# Shaping a minibinder against a Nitrosomonas response regulator

Target sequence: MNILIIEDNQDIASSIYDYLKTFGYTIDAARDGTTGLRLAVTNNYDAIILDLSLPDMDGVDLCRTLRQEAQKVMPVLMLTVRNSLENKLEGFNAGADDYLTKPFALQELAARVKALTKPL

Starting binder, 70 residues: MSEELARRLFELILAGDAEGFLEVYDEFSKGNDAEINRRFFRFGRNMSSLSKEDKKELRELYEEYMRSKQ

Here is the predicted structure of the unmutated complex.
Amino acid sequence: MNILIIEDNQDIASSIYDYLKTFGYTIDAARDGTTGLRLAVTNNYDAIILDLSLPDMDGVDLCRTLRQEAQKVMPVLMLTVRNSLENKLEGFNAGADDYLTKPFALQELAARVKALTKPL
Amino acid sequence: MSEELARRLFELILAGDAEGFLEVYDEFSKGNDAEINRRFFRFGRNMSSLSKEDKKELRELYEEYMRSKQ
């Protein structure tokens, strides 16, 4: 199972990486949207963990590009501090498959990733 | 109670009400298994294009969920 983490905060990214690695996932990480999008377009990940607050682009726009321009359909779990209905609707319309608000428990993130990567 | 939230999700998906769905899903997902949450979310995500077969599968999911809460 190949997971891509797109997160600019290295403490958060490392925590997710270390935790998910214990479940046997293969994990790539990107620290900005440009790198993350390139990896997501050129590879076949089983899920993407996408922080919406990236230094170079809005994560919602990254997801929209991935769905509409690159035609990628792998599951996307959005990490967000944005909990308003308007912001959730934006991510939903861009093609998100689930959300997790910060702060989050790593075990909850792992449970959502596991659900997204089933049924294979 | 998760049973009432599940009924509201089911009705909101059939009605094509994305804003209502997301509002209820937020509360529903906190109290339920992530696999169940993903299954409802997938129907919600496609609510504008549900076929007859999709609606049958959604009803089956809903009924399966409600039985699990006995």

The target is the Nitrosomonas DNA-binding response regulator that forms a two-component system with CusS, possibly just one domain of it. The site includes a helical face bearing L85, K88, L89 and F92, a loop from G95 to D97 leading into strand residues D98 and Y99, and a helical stretch from A111 that gives way to a loop at K118 to L120. Helical R67 also belongs to it.

Every structure and binding effect here, however believable, is computed and not measured. Each variant is built on and compared with the working design, initially the starting binder, which has no reliably modelled pose. Substitutions always refer to the binder.

## Binder helices 2 and 3

Q: Without a pose, we cannot say what binder D26, in helix 2, or R45, in helix 3, touches. What is the predicted effect of D26A/R45E on binding?

A: Negative. The variant also lacks a dependable pose, so no contacts explain the decline.

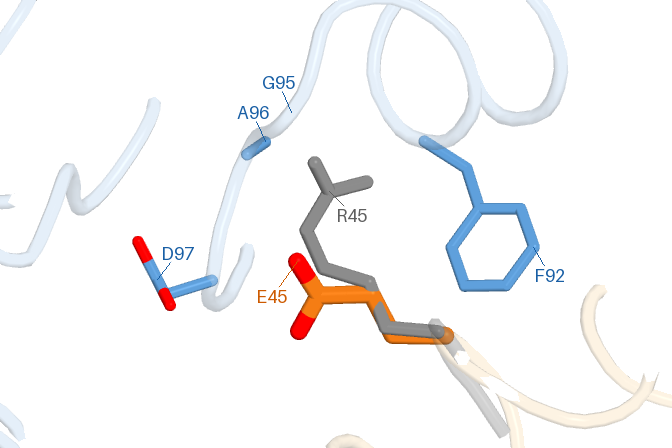
R45E near target G95 and D97, with the old side chain in gray, the new one in orange and target residues in blue. Each close-up shows one of several predicted models, with close polar atoms joined by dashes; the text follows the consensus of the predictions, so the two can differ.

Q: Binder F41, in helix 3, has no known partners either. Does F41W retain, exceed or fall short of the working design's predicted binding?

A: It roughly retains it. A larger ring alone does not settle the binder onto the target, and F41 stays.

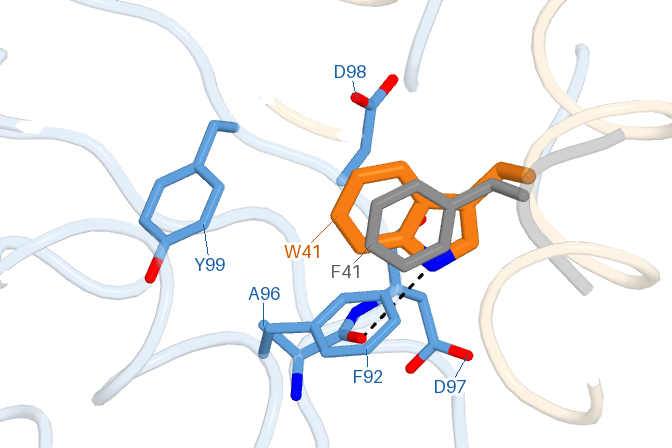
F41W with target F92 and A96 to Y99.

Q: A34W/R38D/R45Y changes three helix 3 residues, none with established contacts. Does it raise predicted binding?

A: It doesn't; it lowers it. Two positive charges go, and two rings and an acid arrive, but the placement remains too uncertain to blame any one.

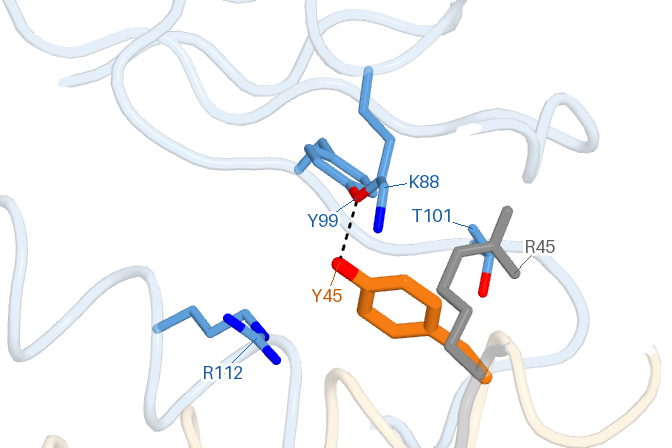
R45Y, with the old binder overlaid on the new pose, beside target K88, Y99, T101 and R112.

Q: E35M/R45F swaps two charged helix 3 residues, their partners unknown, for hydrophobic ones. What is the predicted effect?

A: Negative. Hydrophobic side chains help when they find a matching surface, and no trustworthy pose shows that happening here.

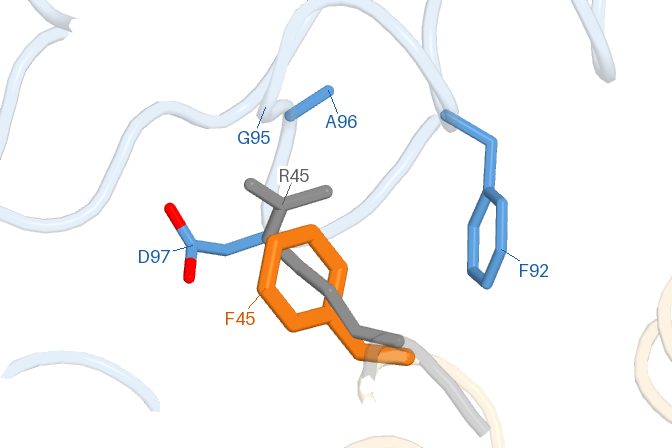
R45F with target F92 and G95 to D97.

Q: R45K keeps the charge of that same unplaced arginine. Does the variant retain, exceed or fall short of the working design's predicted binding?

A: It exceeds it and becomes the working design, now with a well-defined pose. Binder K45 lies against target G95, hydrogen-bonds to its backbone and forms a salt bridge with D97, despite the like charge of target R67 nearby. Arginine is positive too, so charge cannot be the whole story; lysine's smaller tip may fit this loop better.

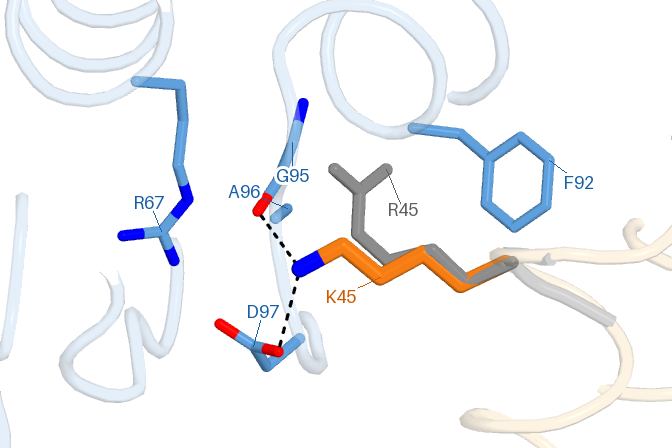
R45K with target R67, G95 and D97.

## The strand and the surfaces around it

Q: Binder D26 rests against target K88 and Y99, making a salt bridge to the first and a hydrogen bond to the second. Does D26W raise predicted binding?

A: It doesn't; it lowers it, and the pose becomes uncertain. Tryptophan cannot pair with the lysine's charge and may be too bulky here.

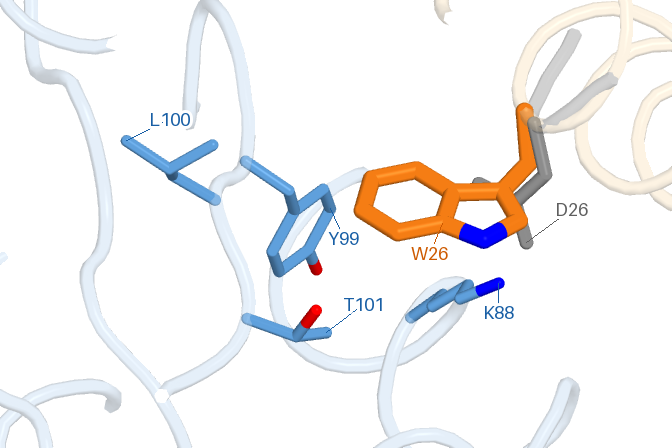
D26W with target K88 and Y99.

Q: Binder A34 touches target A111, while F41 lies across target F92, D97, D98 and Y99. What is the predicted effect of A34L/F41N?

A: Strongly negative, with no reliable pose left. Asparagine probably cannot cover the surface the ring did, though leucine might also crowd target A111.

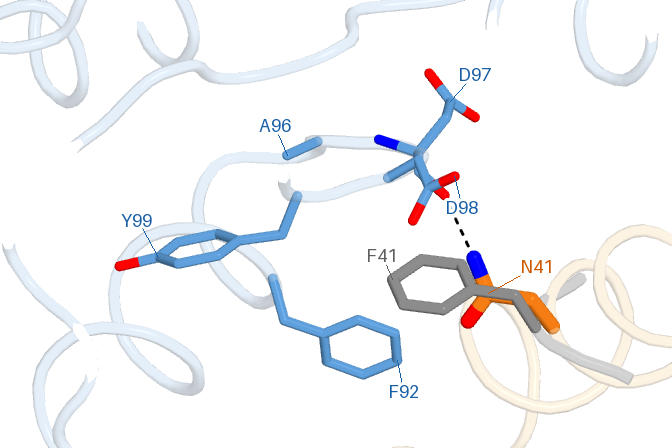
F41N with target F92 and A96 to Y99.

Q: E23F/F41R/K45N replaces that ring, the lysine bound to target G95 and D97, and a helix 2 glutamate touching target L85. Is predicted binding retained, exceeded or reduced?

A: It is greatly reduced, and the binder loses its clear placement. Removing both the aromatic contact and the salt bridge is a likely cause, but the three substitutions cannot be separated.

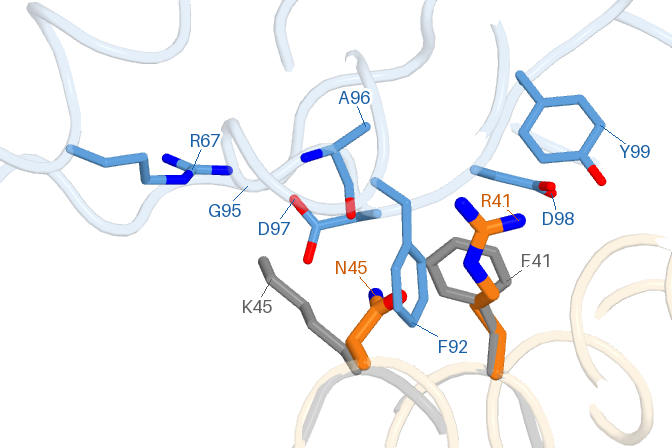
F41R/K45N overlaid on the earlier pose, with target F92 and G95 to Y99.

Q: In helix 3, binder R42 leans on target L120 and G44 only grazes target F92. Does R42H/G44A raise predicted binding?

A: It does, by a large margin, and both substitutions carry forward. H42 keeps the L120 contact, while A44 sits properly against F92. Alanine's methyl plausibly fills a gap and steadies the helix, although histidine may share the credit.

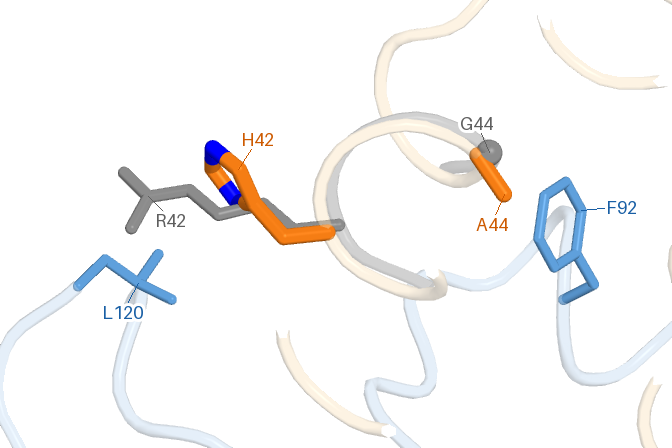
R42H/G44A with target F92 and L120.

Q: Binder M1 has no lasting target contact, E35 forms a salt bridge with target K118, and F41 still spans target F92 and D97 to Y99. What is the predicted effect of M1S/E35D/F41W?

A: Positive, and all three enter the working design. S1 makes no steady contact, and D35 keeps the bridge while also nestling against K118. W41 adds contact with target A96 and hydrogen bonds to the A96 and D97 backbone, using a ring NH that phenylalanine lacks. F41W alone was neutral earlier, so it may need an already seated binder, or its companions may supply the gain.

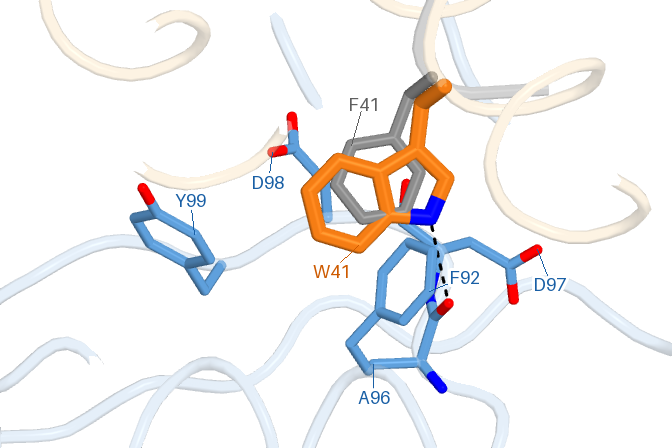
F41W with target F92 and A96 to Y99.

## The flanks of the site

Q: Binder E23 touches target L85, and S29 brushes target R112. Binder R38 lies along target A115, L116 and L120, hydrogen-bonding to the backbone of A115, L116 and K118. Does E23Q/S29A/R38K retain, exceed or fall short of the working design's predicted binding?

A: It falls short. Q23 and A29 touch much what their predecessors did, and binder A34 gains contact with target R112, but K38 loses the hydrogen bond to L116. Arginine's branched tip may be better at reaching several carbonyls at a helix end, though that substitution is not tested alone.

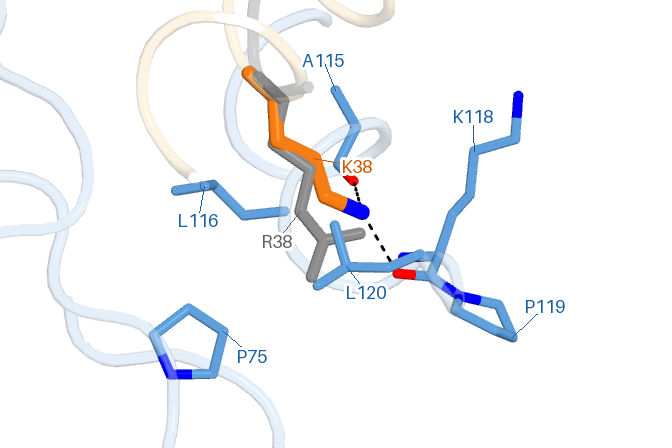
R38K with target A115, L116, K118 and L120.

Q: Binder E19 and E23 touch target L89 and L85 respectively, and K45 holds target G95 and D97. Does E19L/E23Q/K45E raise predicted binding?

A: It doesn't; it lowers it sharply, leaving no dependable pose. An acid facing target D97 is the likeliest culprit, turning attraction into repulsion, though the other substitutions may contribute.

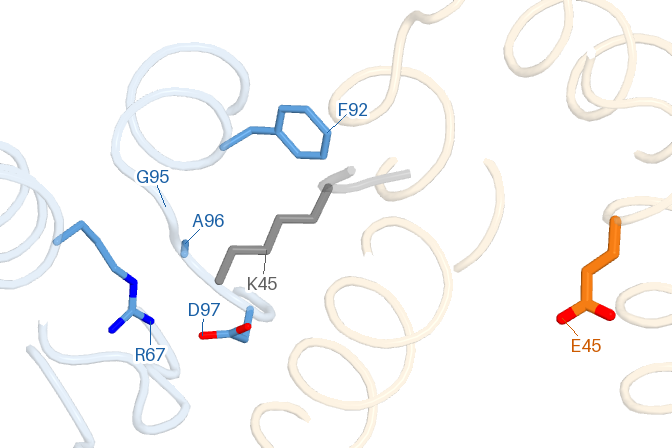
K45E overlaid on the earlier pose, with target R67, G95 and D97.

Q: Binder L22 sits against target K88, L89 and F92, E23 against L85, and D35 pairs with K118. What is the predicted effect of L22I/E23R/D35Y?

A: Neutral, so the working design stands. I22 adds target L85 to its neighbors, and R23 still touches it. Y35 trades the salt bridge for contact with target A115 and K118 and a hydrogen bond to the P119 backbone, while binder D26 slips off target Y99. Gains and losses may cancel.

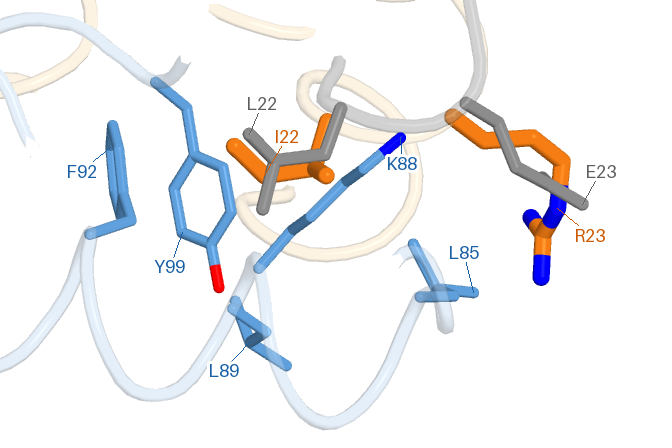
L22I/E23R with target L85, K88, L89 and F92.

Q: E23K/D35Y again alters the binder residues meeting target L85 and K118. Is predicted binding retained, exceeded or reduced?

A: It is about retained, and neither substitution is kept. K23 touches L85, while Y35 rests on K118 and bonds to the target P119 backbone. Binder D26 and W41 lose their contacts with target Y99. The K118 salt bridge appears replaceable.

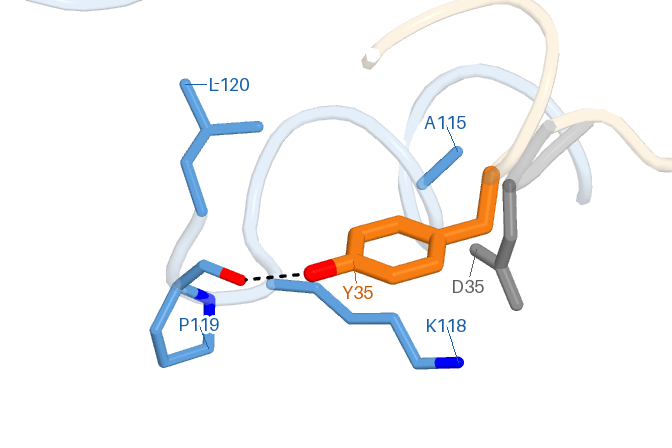
D35Y with target A115, K118, P119 and L120.

## Around target K88, L89 and F92

Q: Binder W41 covers target F92 and A96 to Y99, with hydrogen bonds to the loop backbone, and A44 also meets F92. Does W41K/A44V raise predicted binding?

A: It doesn't; it lowers it steeply, and the pose is no longer credible. Every variant lacking a ring at binder position 41 has fared much worse, though always with other substitutions. Here branched valine may also crowd F92.

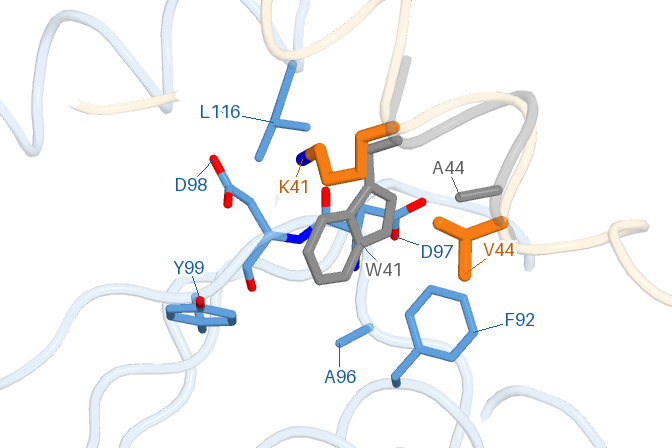
W41K/A44V overlaid on the earlier pose, with target F92 and A96 to Y99.

Q: Binder L12, in helix 1, makes no steady target contact, and E19, in helix 2, touches target L89. What is the predicted effect of L12A/E19K?

A: Positive, and this becomes the working design. K19 reaches both target L85 and L89, perhaps by laying its long hydrocarbon stem across them. A12 has no steady target contact, but an indirect effect through the binder's fold remains possible.

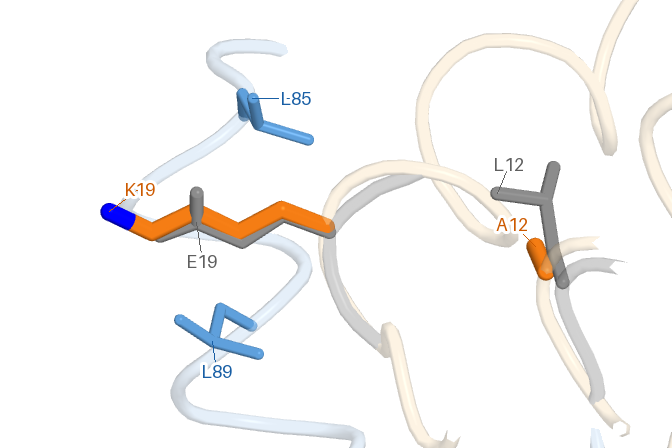
E19K/L12A with target L85 and L89.

Q: Binder D26 forms a salt bridge with target K88, while R7 in helix 1 and G31 in helix 2 have no regular partners. Does R7K/D26E/G31E retain, exceed or fall short of the working design's predicted binding?

A: It roughly retains it and is not adopted. E26 preserves the bridge, and K7 and E31 remain unengaged. Either acid seems able to reach the flexible lysine.

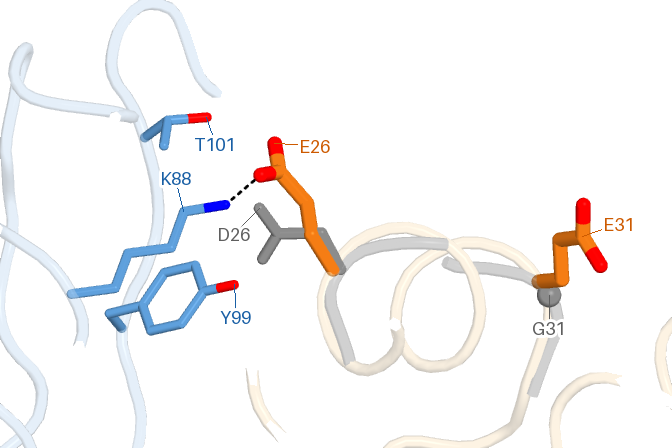
D26E/G31E with target K88, Y99 and T101.

Q: Binder A44 presses its methyl against target F92. Does A44Q raise predicted binding?

A: It doesn't; it lowers it greatly. Q44 still touches F92, but binder F21 no longer does. This single substitution suggests a tight space, where a longer, polar side chain disturbs the neighboring fit.

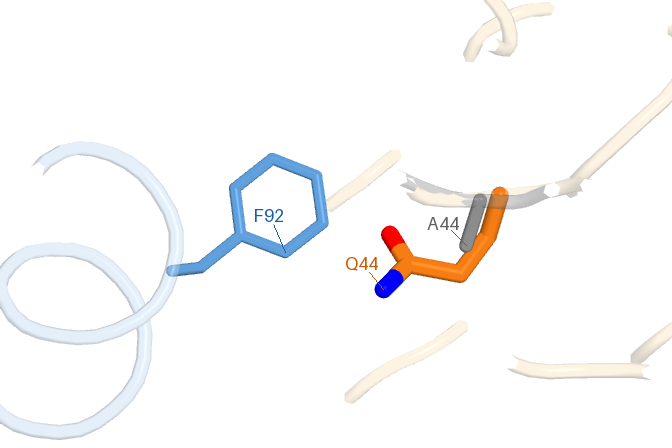
A44Q with target F92.

Q: R7K/D26E changes the unengaged binder arginine and the aspartate paired with target K88, leaving G31 alone. What is the predicted effect?

A: Neutral, so the working design is unchanged. K7 makes no steady contact, E26 keeps the bridge, and both E26 and binder Y25 gain contact with target Y99. Extra contacts need not bring a predicted advantage.

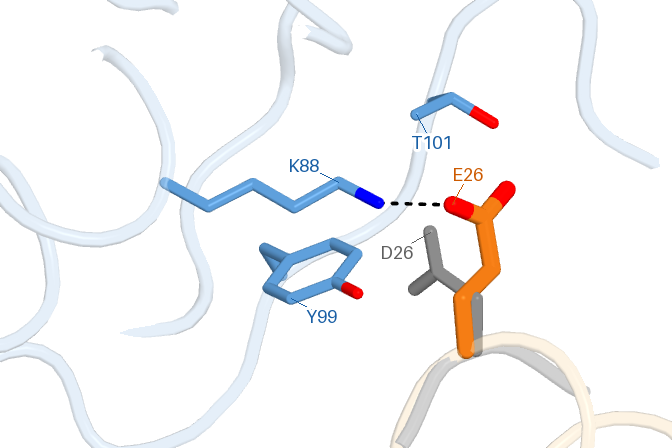
D26E with target K88, Y99 and T101.

## What this target wants

The best design carries M1S/L12A/E19K/E35D/F41W/R42H/G44A/R45K. It has a confidently modelled interface and is predicted to bind far better than the start.

Final sequence: SSEELARRLFEAILAGDAKGFLEVYDEFSKGNDADINRRFWHFAKNMSSLSKEDKKELRELYEEYMRSKQ

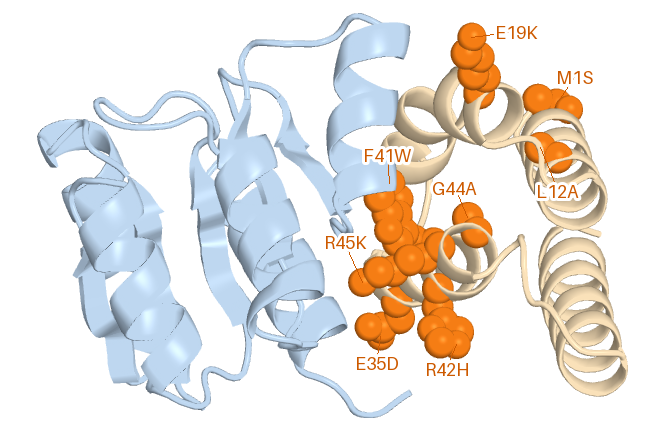
The final complex, with the target in pale blue, the binder in pale orange and side chains that differ from the start as orange spheres.

The predictions favor a snug enclosure of target F92 by binder A18, F21, L22, W41 and A44. Position 41 suits an aromatic ring, with tryptophan also bonding to the target's loop backbone, and position 44 suits a small alanine. At binder position 45, lysine is favored over even arginine for meeting target G95 and D97.

On one flank, the models favor binder R38 against the backbone of target A115, L116 and K118, with H42 beside L120. On the other, they favor an acid of either length at binder position 26 for target K88, and K19 across target L85 and L89. Binder Y25 and S29 add hydrogen bonds to target D98 and R112, and positions 23 and 35 appear more forgiving.

The predictions argue against losing the ring at binder position 41, enlarging 44 beyond alanine, placing an acid at 45, or trading the acid at 26 for a bulky aromatic.